Minibinder mutations against a Chryseobacterium helix-turn-helix protein

The target is a helix-turn-helix domain-containing protein from Chryseobacterium.

Target sequence, possibly a single domain: MNACFSQQVYYKFIMMQSLSSKNPMLRLTGLLNYLKSYHDGDCTHCFTVELTRQQLANLTGLRVKTVIRTLKKMEQERDIIFKDRKIVY

Starting binder sequence: HNSSMEKFLKEFAKFLAKLILVLAEQVSPELGRMVRREIERALAEGGKITPEVLKKMYEMVKKHYKGSKRLLRFIEKEIEEVVEAAKQ

Predicted structure:
Amino acid sequence: MNACFSQQVYYKFIMMQSLSSKNPMLRLTGLLNYLKSYHDGDCTHCFTVELTRQQLANLTGLRVKTVIRTLKKMEQERDIIFKDRKIVY
Amino acid sequence: HNSSMEKFLKEFAKFLAKLILVLAEQVSPELGRMVRREIERALAEGGKITPEVLKKMYEMVKKHYKGSKRLLRFIEKEIEEVVEAAKQ
């Protein structure tokens, strides 16, 4: 019980620190890891992101074009894949 | 002297409000505008998003949101953690 609360607080802290970075890759990764944490799986490319690029931009504080460019770079590095325009992380 | 933790909780509550707003906009533009108004009112009145405002916004969205139930439960848990932290 206490370990669960402590883990949740620190996890949120890591995500919020990532969102303070000037690095778009860190902002997106921090957000995606946070959102993935409610998912059962701990596997690669098992979490489908149900948010649009504009919604990701709103949550990260990035411009939409920056989000799109950063997602493309993440795909090139095999951090994500695209299925039917959805992000799988 | 816990100003860093207070700042973190204040910023995290604003992030949660943005996440709830994103879900509200997925439901409808009207619900999105209603939730945005609640955020703006809270910031204008107290300069922060209180746990009570978060609960109000969540309940406004919960009744209409047809997306992931896991995401709704996750957000509910996050709000309860903000509530618990505010008792400090």
């Amino acid at each position: 019980m206490n370990a669960c609360f402590s883990q949740q607080v620190y996890y949120k802290f890591i995500m919020m620190q990532s969102l303070s970075s000037k690095n778009p890759m860190l902002r997106l990764t921090g957000l995606l890891n946070y959102l993935k944490s409610y998912h059962d799986g701990d596997c690669t490319h098992c979490f489908t992101v149900e948010l649009t690029r504009q919604q990701l931009a709103n949550l990260t504080g990035l411009r939409v074009k920056t989000v799109i460019r950063t997602l493309k770079k993440m795909e090139q590095e095999r951090d994500i894949i695209f299925k039917d325009r959805k992000i799988v992380y | 002297h816990n100003s860093s933790m207070e700042k973190f909780l204040k910023e995290f509550a604003k992030f949660l409000a943005k996440l709830i707003l994103v879900l509200a906009e997925q439901v409808s533009p009207e619900l999105g505008r209603m939730v945005r108004r609640e955020i703006e009112r809270a910031l204008a009145e107290g300069g922060k998003i209180t746990p009570e405002v978060l609960k109000k916004m969540y309940e406004m969205v919960k009744k209409h949101y047809k997306g992931s139930k896991r995401l709704l439960r996750f957000i509910e848990k996050e709000i309860e953690e903000v509530v618990e932290a505010a008792k400090q």

All structures and binding effects described here are model predictions, not experimental findings.

The first candidate changes the binder's phenylalanines 12 and 74 to tryptophan. It is predicted to bind far worse than the starting design. Binder Phe12, in helix 1, lies against target Lys12, Met15, Met16 and Tyr34, while binder Phe74, in helix 4, meets target Tyr34 and Tyr38. The mutant cannot be placed reliably, so crowding by two larger rings is only a possible cause.

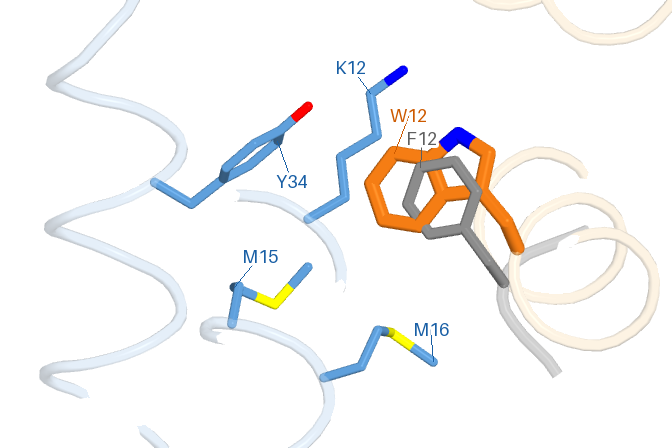
Phenylalanine 12 (gray) to tryptophan (orange), with target Lys12, Met15, Met16 and Tyr34 in blue. These views use one predicted model apiece and draw its polar contacts as dashes; the text counts only contacts that most of the models share.

Mutating arginine 70 to tyrosine, glutamate 78 to arginine and glutamate 81 to aspartate has a strongly negative predicted effect. Binder Tyr70 reaches target Phe47 and the Leu35 backbone, and Asp81 keeps a salt bridge to target Lys12. Position 78, however, loses its own bridge to that lysine and its hydrogen bond to target Tyr34. The binder shifts, and helix 1 gives up some hydrophobic contacts.

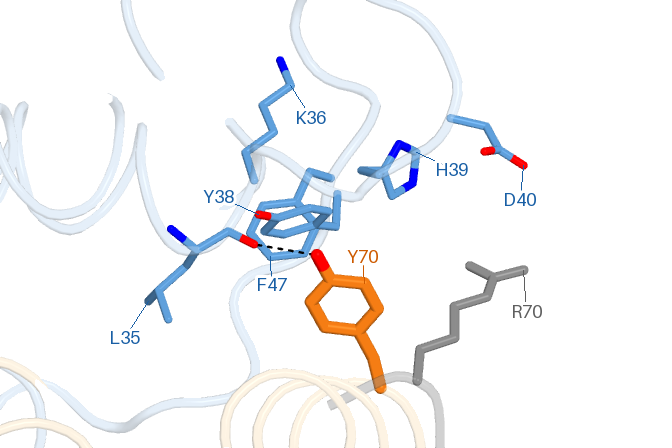
Arginine 70 to tyrosine, with target Leu35, Tyr38 and Phe47.

With phenylalanine 15 changed to leucine and arginine 70 to lysine, the design is expected to be a weaker binder. Binder Phe15 touches target Met15, Met16, Leu19, Leu31, Tyr34 and Leu59, whereas leucine misses Met16, Leu31 and Leu59. Binder Lys70 stays against target Tyr38 and adds a salt bridge to Asp40, so the underfilled hydrophobic patch is the likelier cause.

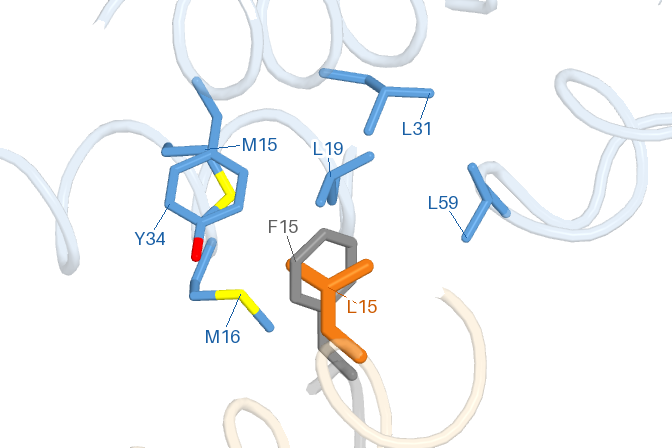
Phenylalanine 15 to leucine, with target Met16, Leu31 and Leu59.

The next candidate takes glutamine 26 to arginine, phenylalanine 74 to tryptophan and glutamate 81 to serine, and is predicted to bind much worse. Position 26 loses its hydrogen bond to target Gln55, and position 81 trades its salt bridge with target Lys12 for a hydrogen bond. Binder Trp74 gains contact with target Gln8 and a hydrogen bond to Tyr34, apparently without compensating.

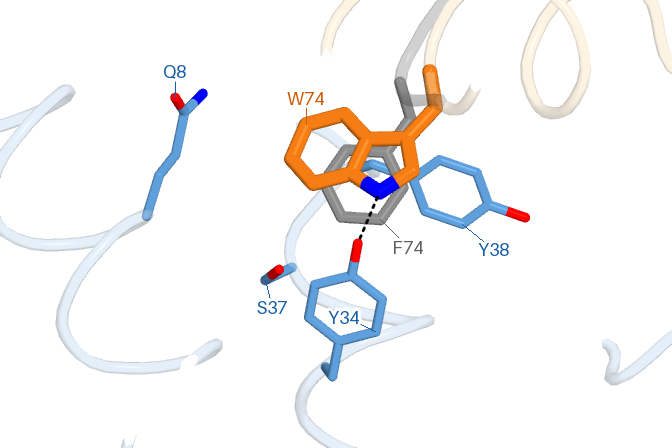
Phenylalanine 74 to tryptophan, with target Gln8, Tyr34 and Tyr38.

Changing phenylalanine 8 to tyrosine and arginine 70 to lysine leaves predicted binding essentially unchanged. Either ring at position 8 rests on target Lys12, Phe13 and Met16, and either basic side chain at 70 rests on target Tyr38. These conservative mutations seem tolerated, although binder Phe12 loses target Met15 and binder Gln26 loses its bond to the target's Glu50 backbone. The starting design remains the best design so far.

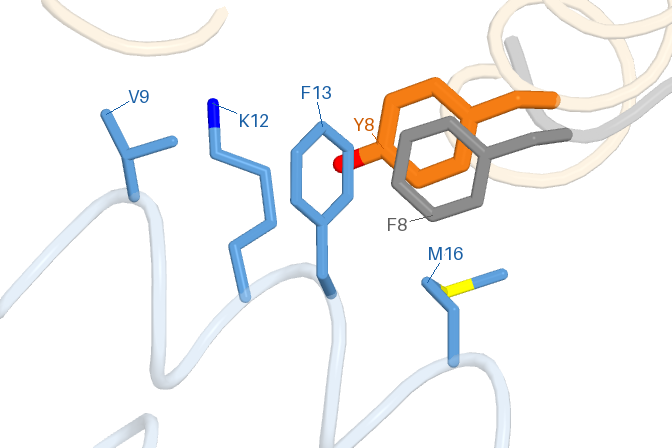
Phenylalanine 8 to tyrosine, with target Lys12, Phe13 and Met16.

When phenylalanines 8 and 12 go to glutamate and phenylalanine 74 to tyrosine, the predicted effect is strongly negative. No dependable binding arrangement emerges. The original rings at 8 and 12 together cover target Phe13, Met15 and Met16, a nonpolar surface that probably suits carboxylates poorly. The tyrosine's share cannot be separated out.

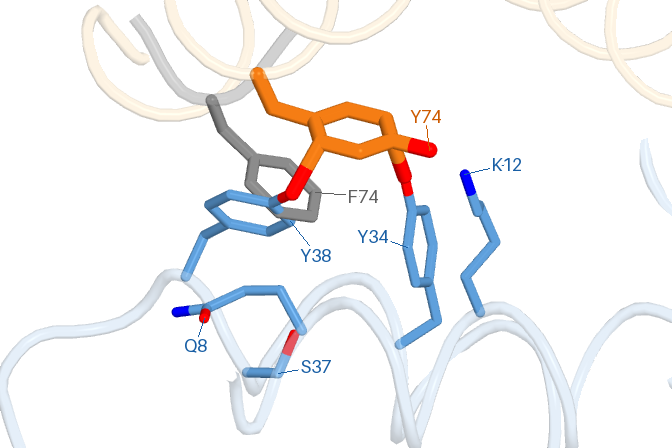
Phenylalanine 74 to tyrosine, with target Tyr34 and Tyr38.

A candidate mutating phenylalanine 12 to leucine, glutamate 78 to leucine and glutamate 81 to arginine is expected to be a much weaker binder. Its placement is uncertain. Both acidic partners of target Lys12 are gone, one replaced by a positive charge that could repel it, and so is a ring that lay against it.

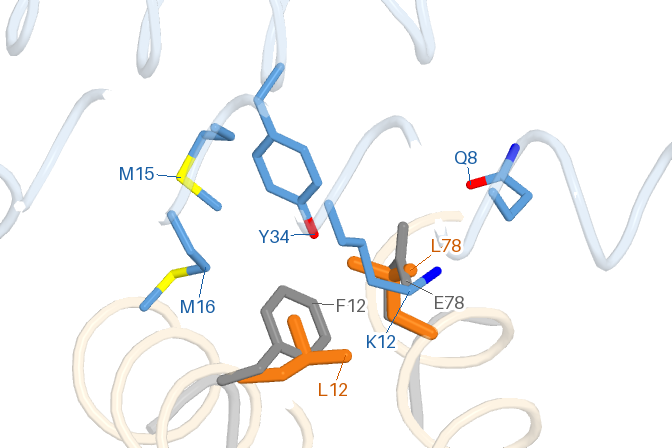
Phenylalanine 12 and glutamate 78 to leucine, overlaid on the earlier pose, with target Lys12 and Tyr34.

Taking phenylalanine 15 to leucine, leucine 71 to glutamate and glutamate 78 to proline gives a design predicted to bind far worse. With no trustworthy complex, the reasons are inferred. Proline removes a salt bridge to target Lys12 and may distort helix 4, glutamate puts charge where leucine touched target Tyr38, and position 15 again shrinks.

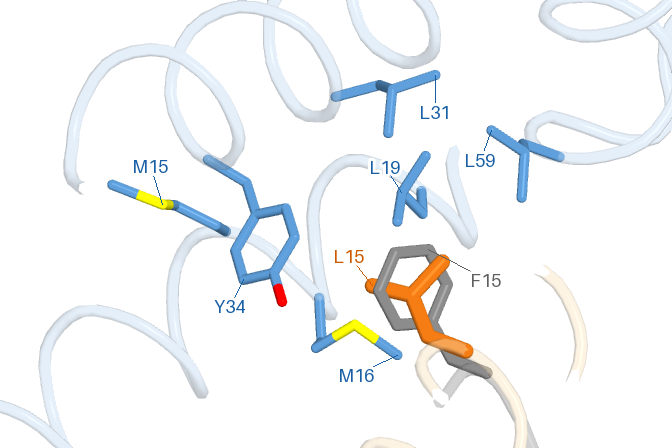
Phenylalanine 15 to leucine, with target Met15, Leu19 and Tyr34.

For phenylalanine 12 to tryptophan together with leucine 71 to phenylalanine, the predicted effect is negative. Binder Trp12 keeps the same neighbors, and Phe71 touches target Leu35 as well as Tyr38. Binder Glu78 loses its hydrogen bond to target Tyr34, which may matter, but the contacts otherwise explain little.

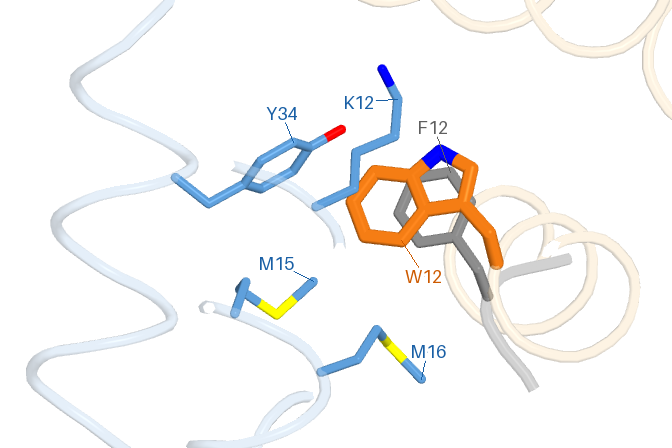
Phenylalanine 12 to tryptophan, with target Lys12, Met15, Met16 and Tyr34.

Another candidate changes phenylalanine 15 to tyrosine, leucine 16 to methionine and lysine 18 to leucine. It is predicted to bind worse. Binder Tyr15 hydrogen bonds to the backbone of target Leu59 but loses Tyr34. Binder Leu18 settles against target Leu59, while position 16 stays peripheral. Helix 4 contacts also rearrange, with binder Arg70 and Leu71 leaving target Tyr38. A hydroxyl may be costly in the hydrophobic patch, though it is not tested alone.

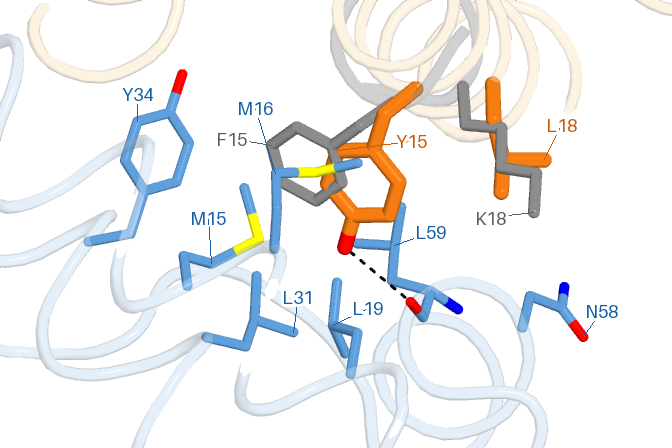
Phenylalanine 15 to tyrosine and lysine 18 to leucine, with target Tyr34, Asn58 and Leu59.

Mutating arginine 70 to leucine and glutamate 81 to lysine is expected to give a far weaker binder. The complex is not reliably modelled. A plausible cause is the charge reversal at 81, which replaces a salt bridge partner of target Lys12 with another lysine.

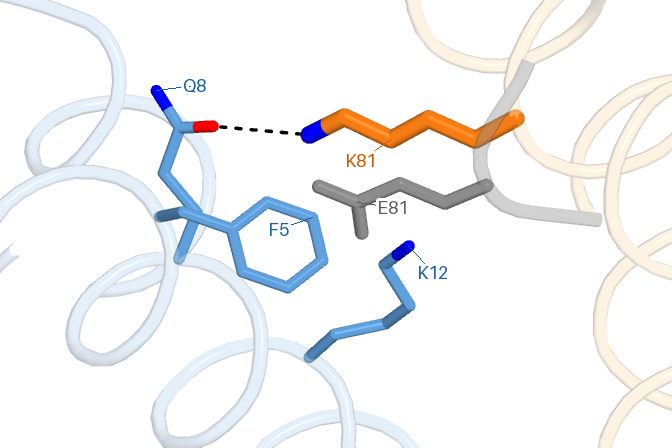
Glutamate 81 to lysine, with target Phe5, Gln8 and Lys12.

With glutamate 11 changed to alanine, phenylalanine 12 to tryptophan and lysine 77 to arginine, the design is predicted to bind better. Binder Trp12 keeps target Lys12, leaves the two methionines and hydrogen bonds to Tyr34. Binder Arg77 lies against target Tyr38, where lysine had no lasting contact; a flat guanidinium group generally suits an aromatic ring. Position 11 only grazes target Met16, before and after.

The binder also shifts, bringing its Lys18 onto target Leu59 and its Ser68 into a hydrogen bond with target Glu50, while some contacts at binder positions 8, 26 and 70 are lost. Since Trp12 also appears in two unfavorable candidates, the gain may depend on the combination. All three mutations carry forward in the best design so far.

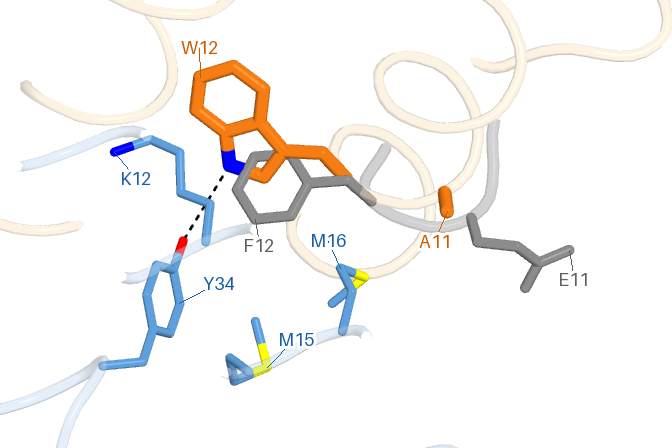
Phenylalanine 12 to tryptophan and glutamate 11 to alanine, with target Lys12, Met16 and Tyr34.

On this new background, changing leucine 19 to lysine and leucine 71 to isoleucine has a strongly negative predicted effect. The two leucines touch target Leu59 and Leu51 respectively, and the mutant has no well-defined placement. Lysine probably brings charge into a nonpolar contact, and beta-branched isoleucine may fit its helix less well.

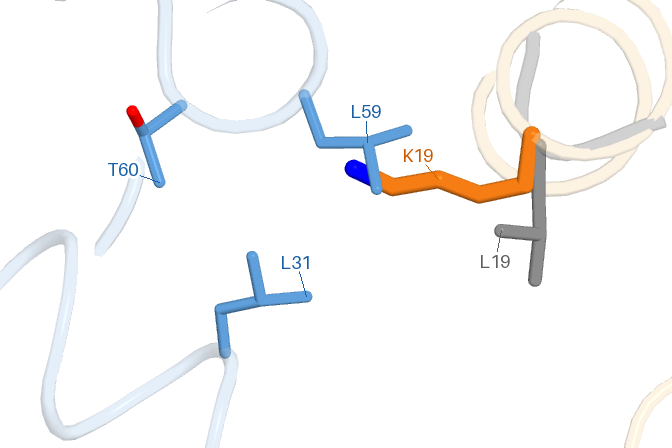
Leucine 19 to lysine, overlaid on the earlier pose, with target Leu31, Leu59 and Thr60.

A candidate taking serine 4 to tyrosine and valine 82 to phenylalanine is expected to be a stronger binder. Neither position holds a steady contact with the target, before or after. Elsewhere, binder Phe8 regains target Met16, and binder Trp12 loses its hydrogen bond to target Tyr34. The contacts do not clearly explain the gain, which may be indirect. Both mutations join the best design so far.

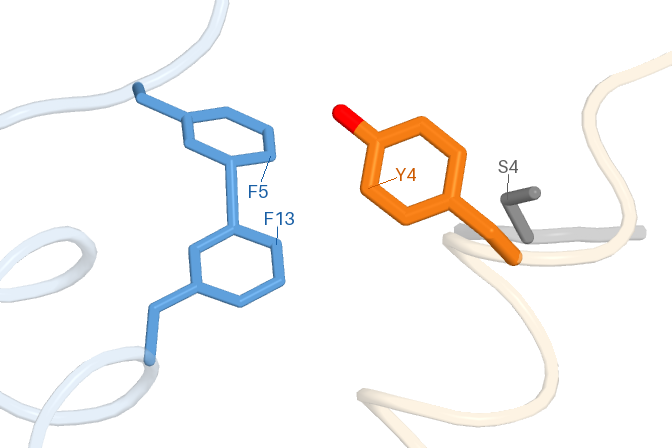
Serine 4 to tyrosine, with target Phe5 and Phe13.

When phenylalanine 15 goes to lysine, leucine 23 to isoleucine and phenylalanine 74 to tryptophan, the design is predicted to bind much worse. No reliable complex results. Placing a charge in the hydrophobic patch around position 15 is a likely cause. Tryptophan may also fit poorly where binder Phe74 meets target Tyr34, Leu35 and Tyr38, whereas binder Leu23 only brushes target Leu51.

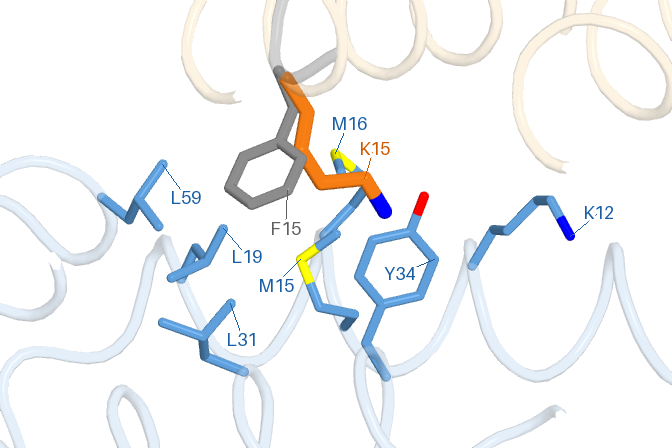
Phenylalanine 15 to lysine, overlaid on the earlier pose, with target Met15, Leu19, Leu31 and Leu59.

For tryptophan 12 to glutamine with phenylalanine 74 to methionine, the predicted effect is strongly negative. The binder loses one ring against target Lys12 and another against target Tyr34, Leu35 and Tyr38, and its position becomes uncertain. Flexible side chains presumably cannot replace these broad surfaces, though either mutation could dominate.

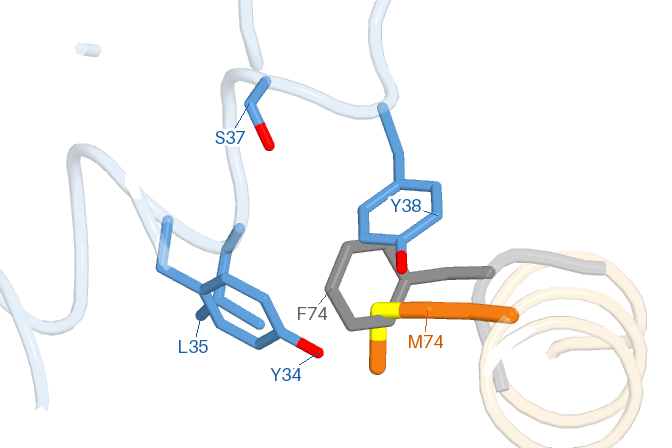
Phenylalanine 74 to methionine, with target Tyr34, Leu35 and Tyr38.

Changing tyrosine 4 to alanine, arginine 70 to isoleucine and glutamate 78 to arginine is expected to make a much weaker binder. In the best design so far, Arg70 hydrogen bonds to target His39 and touches Phe47, while binder Glu78 pairs with target Lys12 and hydrogen bonds to Tyr34 and Tyr38. The mutant cannot be placed with confidence, but isoleucine's side chain offers no hydrogen bond, and arginine at 78 would likely repel the lysine.

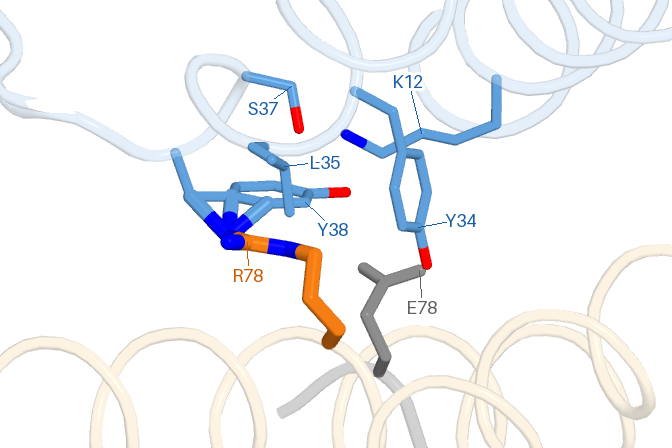
Glutamate 78 to arginine, with target Lys12, Tyr34 and Tyr38.

The best design overall combines serine 4 to tyrosine, glutamate 11 to alanine, phenylalanine 12 to tryptophan, lysine 77 to arginine and valine 82 to phenylalanine. It is predicted to bind better than the starting design, with a confidently modelled interface.

Final binder sequence: HNSYMEKFLKAWAKFLAKLILVLAEQVSPELGRMVRREIERALAEGGKITPEVLKKMYEMVKKHYKGSKRLLRFIEREIEEFVEAAKQ

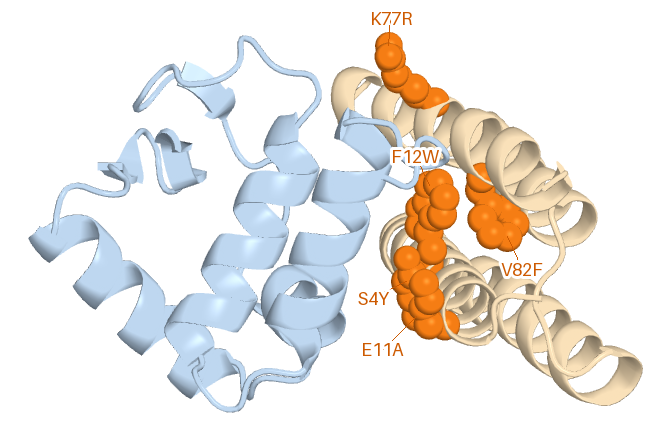
The final complex, with the target pale blue, the binder pale orange and the mutated side chains as orange spheres.

The predictions favor a hydrophobic face on binder helix 1. Phenylalanine suits position 15, spanning target Met15, Met16, Leu19, Leu31, Tyr34 and Leu59. Aromatic rings suit 8 and 12, near target Lys12, with tyrosine tolerated at 8 and tryptophan at 12 depending on the accompanying mutations. Binder Leu19 and Val22 cover target Leu59, and binder Gln26 hydrogen bonds to target Gln55.

On helix 4, they favor phenylalanine at 74 against target Tyr34, Leu35 and Tyr38, leucine at 71, and glutamates at 78 and 81 near target Lys12. Arginine at 77 and aromatics at 4 and 82 belong to favorable combinations, without individual credit. The predictions argue against charges on the hydrophobic face, replacing Phe15 or Phe74, and removing or reversing the negative charges at 78 and 81, although each warning rests on candidates with several mutations.